Client: The target is a DUF3299 domain-containing protein from a Saprospirales bacterium.

Target sequence: MKHTILLLLITITGSMSAQMQSKDNWNTLGMVSISTEYDESLGMEIQKPTVSIIAKQLDGKEVELSGFIIPLTGKRAQSHFMLSRYPQSMCFFCGKAGPETAAQVFMNGEKKVEFTEDKVTIKGILRINATDMNNLLYTLDDAEMIF

Starting minibinder: SSEAEEKIEELVSRFPNPKRARHVRRMMEKQLRKYEEMRRENREEGEEVDEEREVEQLFNLQGFLMERRGFPRDVKEAMREFKEFLKELARREQ

In silico complex, binder last:
Amino acid sequence: MKHTILLLLITITGSMSAQMQSKDNWNTLGMVSISTEYDESLGMEIQKPTVSIIAKQLDGKEVELSGFIIPLTGKRAQSHFMLSRYPQSMCFFCGKAGPETAAQVFMNGEKKVEFTEDKVTIKGILRINATDMNNLLYTLDDAEMIF
Amino acid sequence: SSEAEEKIEELVSRFPNPKRARHVRRMMEKQLRKYEEMRRENREEGEEVDEEREVEQLFNLQGFLMERRGFPRDVKEAMREFKEFLKELARREQ
């Protein structure tokens, strides 16, 4: 019994260390400028993000993002949710951070993630939606949670 | 449903600019597809959930984007009316 608990703690510690040492793509994806541009479909000026050349190189590539789950529904397990670079009180959805700090996540296949307030690491295929004003700037497709 | 499609046409008809009308139609059709998918998933899982609240949640992202990007007031108002319509539809069918 006591040895089983020790093994679980070692496993958890190892996973947290790996997550903290993982390549953090948020800094690269954070290289965004916001401009006010005329939009023909709405017939007025709106704010649009411009993603850096370095960040654009990640489009269509597998990336890892560590952040906080923002659920889209009241369901306990989610296959579609938001991932925020910052905690909910400091995130994009509370108005404290820009669109470059959030990603929409679509889990691969039948995979689901149970809500947790702890930081998680999600691996997925990055899609940049810089010209779609009705979508988040970043999406992770075919995603999975890494421990 | 055909009732939701009729509501979309009613709301979109208020936009004299044809590019804006088409844009608003696409926005509403996207939300309708999310609504229909939500209803399907709830039925398949057999869960009793507050679908009005789920409809509210379906529009949270769109609402934040419209505010942060400075969408026109007439578009924001139309999307709010469509949200309230879907909430009523969910209430009647639940």

Consultant: All the structures and binding effects here come from computation rather than measurement.

Client: The first mutant has Q57L and R69Y, both on binder helix 3. Q57 touches target T73 and hydrogen-bonds to the G74 backbone. R69 lies against target M133 and bonds to the backbones of Q47, D132 and M133. How does it fare?

Consultant: It ranks better and becomes the reference, the design that later mutants build on and are compared with. L57 still touches T73. Y69 keeps the backbone-to-backbone bond with Q47, packs against P49, P99 and M133, and bonds to the L137 backbone. A ring may suit those nonpolar neighbors, but the whole pose shifts, so neither substitution can take the credit.

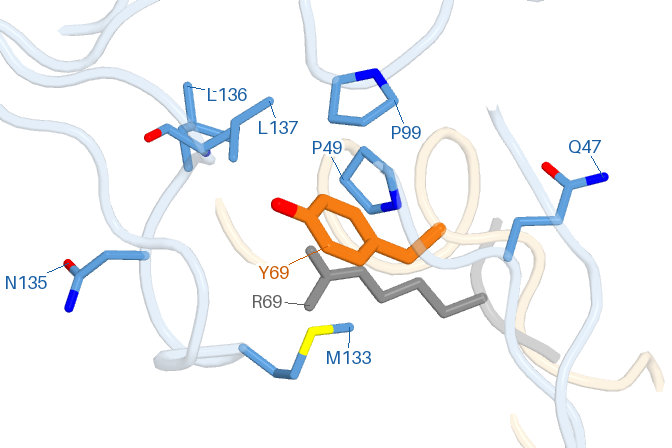
R69Y near target Q47, P49, P99 and M133, with the old side chain gray, the new one orange and the target's residues blue. Each close-up shows one of several predicted models, with close polar atoms joined by dashes; the discussion ignores those that don't recur across predictions.

Client: Next are L58E and R68Q on that helix. L58 grazes target L72, while R68 lies along A97, G98 and P99 and bonds to the A97 backbone.

Consultant: The pair is predicted to be neutral, so the reference stays. E58 remains peripheral. Q68 reaches target P99, L136 and L137 and bonds to the L137 backbone, perhaps trading one set of contacts for an equivalent one.

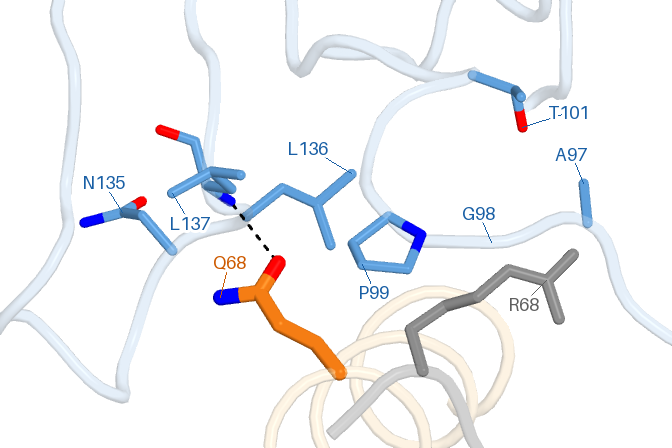
R68Q with target A97, P99, L136 and L137.

Client: What about R20G with Y69H? On helix 2, R20 touches target M44, bonds to the G43 backbone and pairs backbones with L42. Y69 sits among target P49, P99 and M133.

Consultant: The ranking hardly moves. G20 keeps the L42 bond, and H69 keeps the Q47 bond and the M133 contact. Main-chain hydrogen bonds need no particular side chain, which may explain the tolerance.

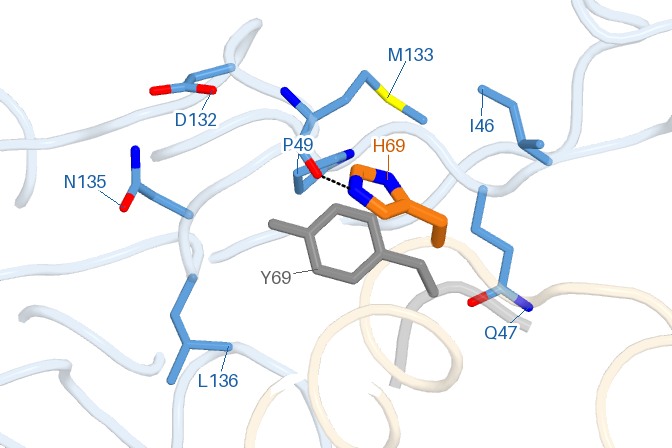
Y69H with target Q47, P49 and M133.

Client: And E54M with L65F, on helix 3? E54 bonds to the backbone of target G74, and L65 rests on N134, N135 and L136.

Consultant: This mutant ranks worse and is dropped. M54 has no lasting contact, F65 meets target M133, N135 and L136, and binder N60 loses target I70. Either the missing hydrogen bond or the bulkier ring could be responsible.

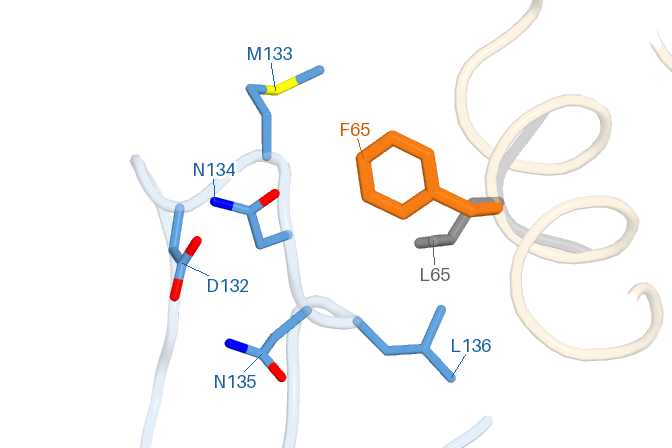
L65F with target M133, N134, N135 and L136.

Client: Now L61M and R68L. L61, also on helix 3, nestles against target M82, Q104 and L136, and R68 runs along A97 to P99.

Consultant: They are predicted to weaken binding greatly. The pose moves, neither new side chain holds a contact, and binder F64 loses target A102 and L136. Both replacements are hydrophobic, so greasiness alone seems insufficient. Leucine's branched shape may matter at 61, though losing R68's hydrogen bond could contribute.

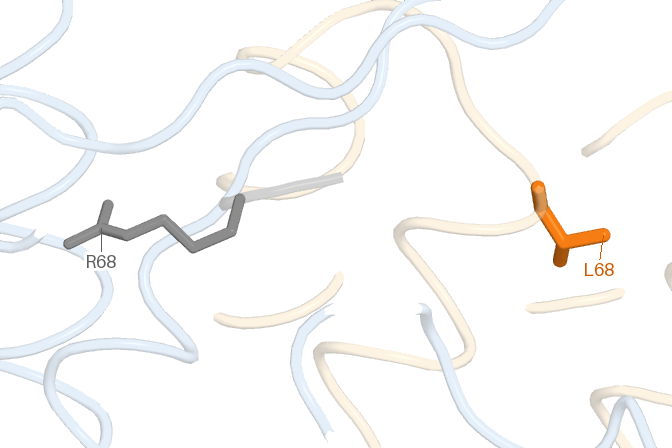
R68L with the old binder laid onto the new pose, where no target residue is close enough to be drawn.

Client: On helix 2, take K30M and E41Q. K30 just brushes target N134, and E41 forms a salt bridge with target K75.

Consultant: Predicted binding is essentially unchanged. M30 leans on N134, while Q41 makes no stable contact. Binder E45 picks up the salt bridge to K75, possibly making up for the lost charge.

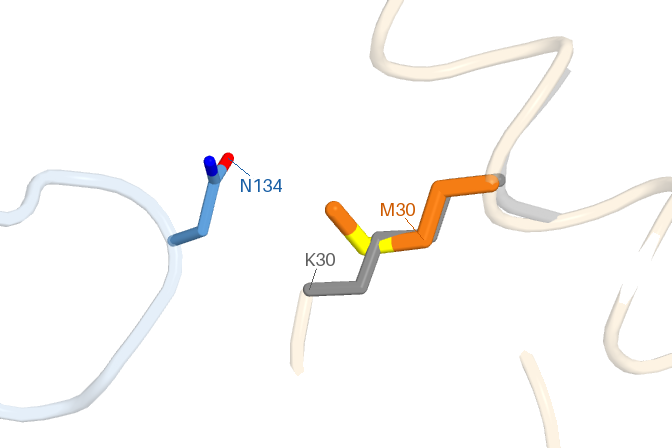
K30M beside target N134.

Client: How about K19H and L57F? K19, on helix 2, forms a salt bridge and a backbone hydrogen bond with target E40. L57 touches target T73.

Consultant: This one ranks level with the reference. H19 only skims target E40 through G43, while F57 spreads over P71, T73 and G74. Extra packing may offset the lost salt bridge, or neither may matter much.

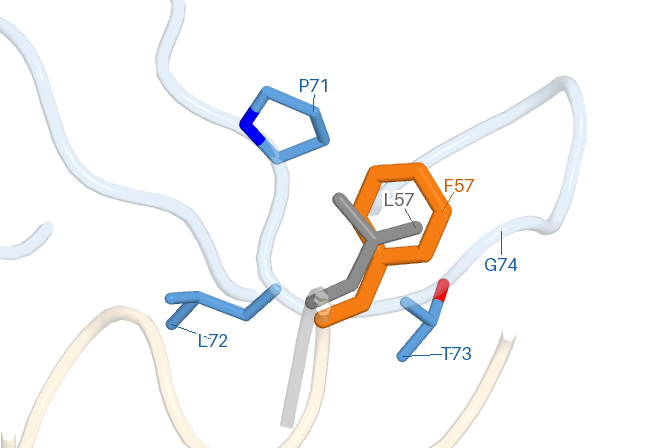
L57F with target P71, T73 and G74.

Client: Then R20Y and H23Q, on helix 2. R20 holds the backbones of target L42 and G43, and H23 lies against L42.

Consultant: The prediction is deleterious. Y20 touches target G43 and M44 but loses both hydrogen bonds, and Q23 touches L42 and M44. Glycine at 20 keeps the L42 bond and is tolerated, so its loss is a plausible cause, although H23Q cannot be excluded.

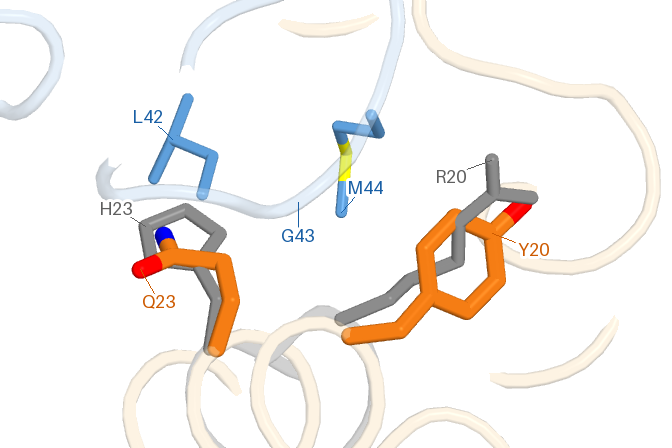
R20Y and H23Q with target L42, G43 and M44.

Client: What do L57I and Y69E do? L57 contacts target T73, and Y69 contacts P49, P99 and M133 and bonds to Q47 and L137.

Consultant: They leave the ranking about where it is. I57 covers target P71, L72 and T73. E69 retains just the Q47 backbone bond and the M133 contact, suggesting that the tyrosine's wider reach is dispensable.

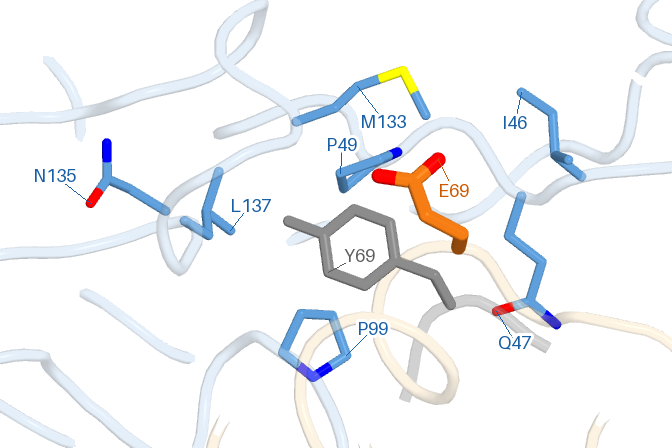
Y69E with target Q47, P49, P99 and M133.

Client: Suppose F64V joins Y69F. F64, on helix 3, packs against target I70, M82, A102 and L136, and Y69 bonds to the backbones of Q47 and L137.

Consultant: That is predicted to be neutral too. V64 finds target M82, F92, F93 and L136, so this hydrophobic patch apparently accepts a smaller nonpolar side chain. F69 loses the L137 bond but keeps Q47 and M133.

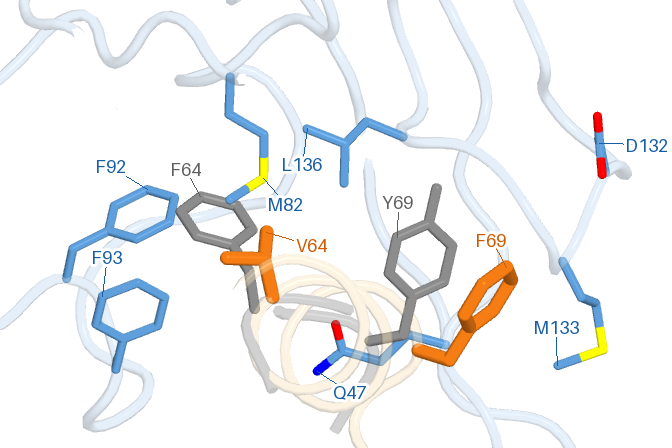
Y69F and F64V with target Q47, M82, F93, M133 and L136.

Client: And L61S with Y69M? L61 sits against target M82, Q104 and L136, and Y69 against P49, P99 and M133.

Consultant: Binding is predicted to weaken. S61 scarcely reaches target L72 and M82, whereas M69 touches I46 and M133 and keeps the Q47 bond. Since position 69 tolerates varied residues, the likelier cause is serine, too small and polar to replace leucine's packing.

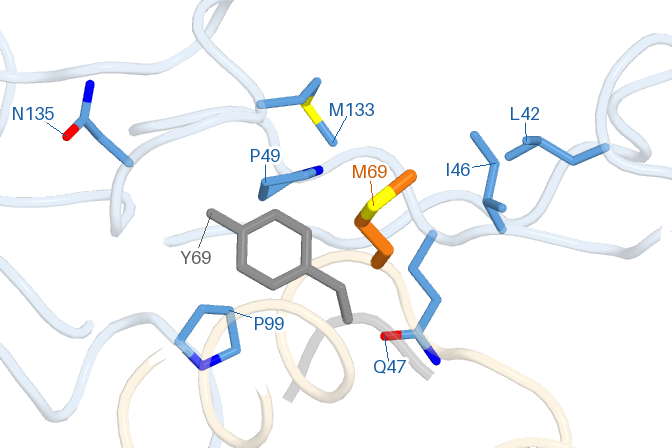
Y69M with target I46, Q47 and M133.

Client: Next, R22H and H23I on helix 2. R22 has no regular partner, and H23 touches target L42.

Consultant: The mutant ranks much like the reference. H22 stays unengaged and I23 still touches L42, so the nonpolar replacement seems merely to preserve an existing contact.

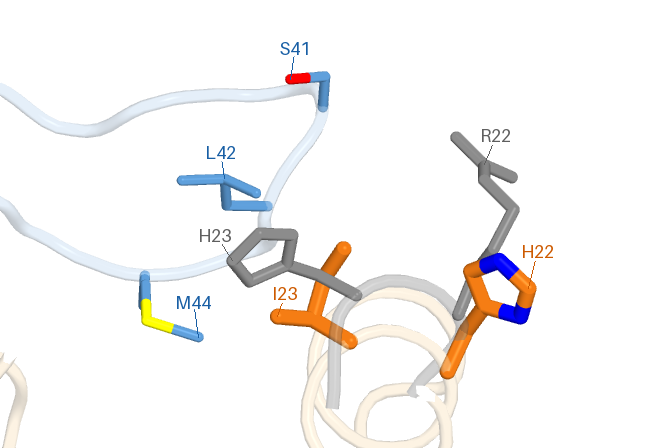
H23I and R22H near target S41, L42 and M44.

Client: What of E54N and N60L on helix 3? E54 bonds to the backbone of target G74. N60 touches target I70 and bonds to the P71 backbone.

Consultant: No real change is predicted. N54 keeps the G74 bond, which methionine loses, hinting that polarity matters more than charge there. L60 only grazes target I70, P71 and L72, so N60's hydrogen bond looks expendable.

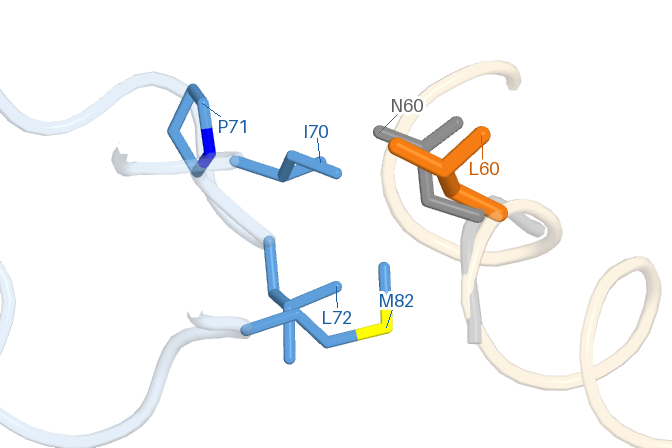
N60L with target I70, P71 and L72.

Client: Consider N17F and L58K. N17, in the loop before helix 2, hydrogen-bonds to target Y38, and L58 is at the fringe of target L72.

Consultant: This pair ranks worse. F17 has no persistent contact, K58 stays marginal, and binder R20 loses its backbone bond with target L42. Phenylalanine cannot replace asparagine's side-chain hydrogen bond and may unsettle the start of the helix, though it isn't tested alone.

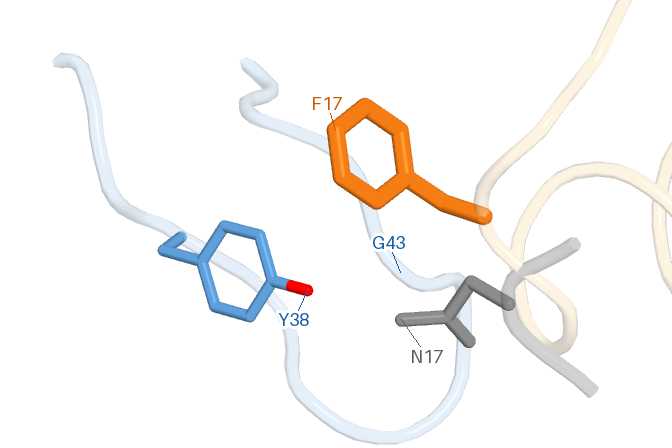
N17F near target Y38 and G43.

Client: How do H23F and R68E fare? H23 touches target L42, and R68 lies along A97, G98 and P99, bonding to the A97 backbone.

Consultant: They are predicted to strengthen binding, and this becomes the reference, retaining Q57L and R69Y. F23 spans target L42 and M44, nonpolar partners well suited to an aromatic ring. E68 packs against target P99 and L136 and bonds to the L137 backbone. Binder K30 also gains a bond to target N134, and binder L65 reaches M133. Glutamine makes similar contacts at either 23 or 68 in mutants that don't improve, so contacts alone don't explain the gain or assign the credit.

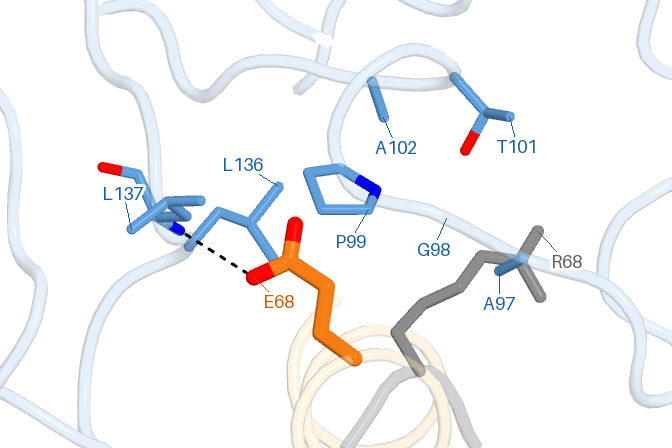
R68E with target A97, P99, L136 and L137.

Client: From there, take L57P and L61E. L57 touches target T73, and L61 packs against M82, Q104 and L136.

Consultant: The mutant ranks far worse. The pose shifts, and although P57 touches target L72 and T73, E61 holds on to nothing. Binder N60 and F64 both lose target I70. A charge probably suits the largely nonpolar site at 61 poorly, and proline may also distort helix 3.

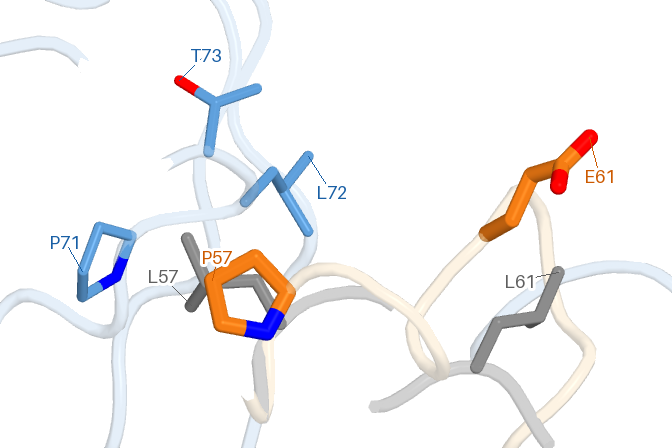
L61E and L57P near target P71, L72 and T73, with the old binder laid onto the new pose.

Client: What about E67N and F71V? E67, on helix 3, touches target A97. F71, in the following loop, lies on target M44, I46 and M133.

Consultant: The predicted effect is neutral. N67 bonds to the backbone of target F92, and V71 keeps only M44. Binder F23 now reaches target M133, perhaps covering for the missing ring.

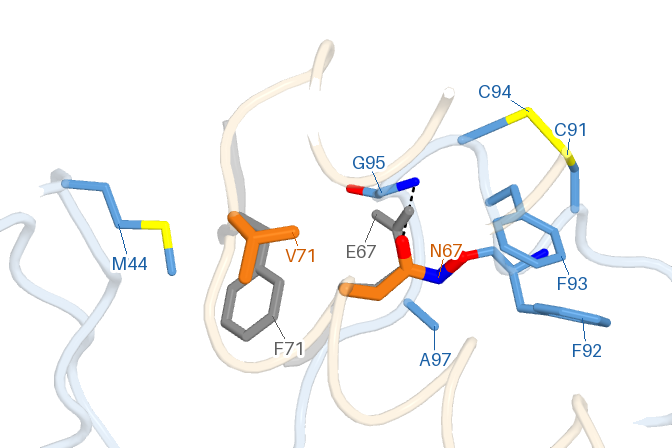
E67N and F71V with target M44, F92 and A97.

Client: And K19W with L61N? K19 bonds to the backbone of target E40 and touches S41, while L61 rests against M82, Q104 and L136.

Consultant: They are predicted to be strongly deleterious. No reliable pose emerges, so there are no new contacts to interpret. Every mutant replacing L61 ranks worse, which points to the polar asparagine, though the bulky tryptophan may add to the damage.

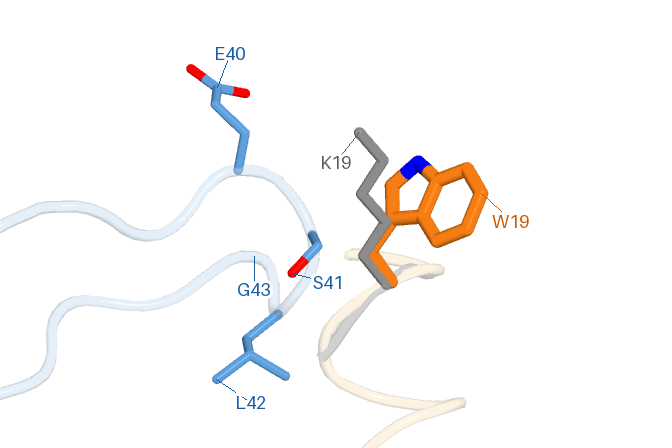
K19W near target E40, S41 and L42, with the mutant laid onto the earlier design's pose.

Client: Which design comes out best?

Consultant: The one carrying H23F, Q57L, R68E and R69Y. It ranks far better than the start, and its interface is predicted with confidence.

Final sequence: SSEAEEKIEELVSRFPNPKRARFVRRMMEKQLRKYEEMRRENREEGEEVDEEREVELLFNLQGFLMEEYGFPRDVKEAMREFKEFLKELARREQ

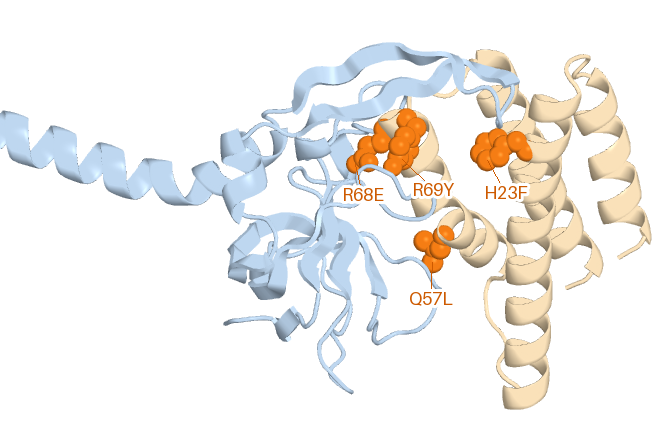
The final complex, with the target pale blue, the binder pale orange and the side chains that differ from the start as orange spheres.

Client: So what does this target want from a binder?

Consultant: The predictions favor a nonpolar face on helix 3, with L61 against target M82, Q104 and L136. Leucine is the safest choice there, although its replacements always come with a second substitution. Beside it, they favor a hydrophobic residue at 64, large or small, and leucine at 65 against target M133 to L136. The best design also pairs F23, over target L42 and M44, with E68, near P99 and L137.

Backbone bonds from binder 20 to target L42 and from binder 69 to target Q47 appear worth preserving, and position 69 accepts aromatic or polar side chains. Hydrogen-bonding residues seem preferable at 17 and 54, while 57 takes leucine, isoleucine or phenylalanine. The salt bridges from binder K19 and E41 look replaceable.

The predictions chiefly warn against polar or charged residues at 61, and even methionine. Proline within helix 3 and aromatic rings at 17, 20 or 65 are also suspect, though each appears only in a paired change.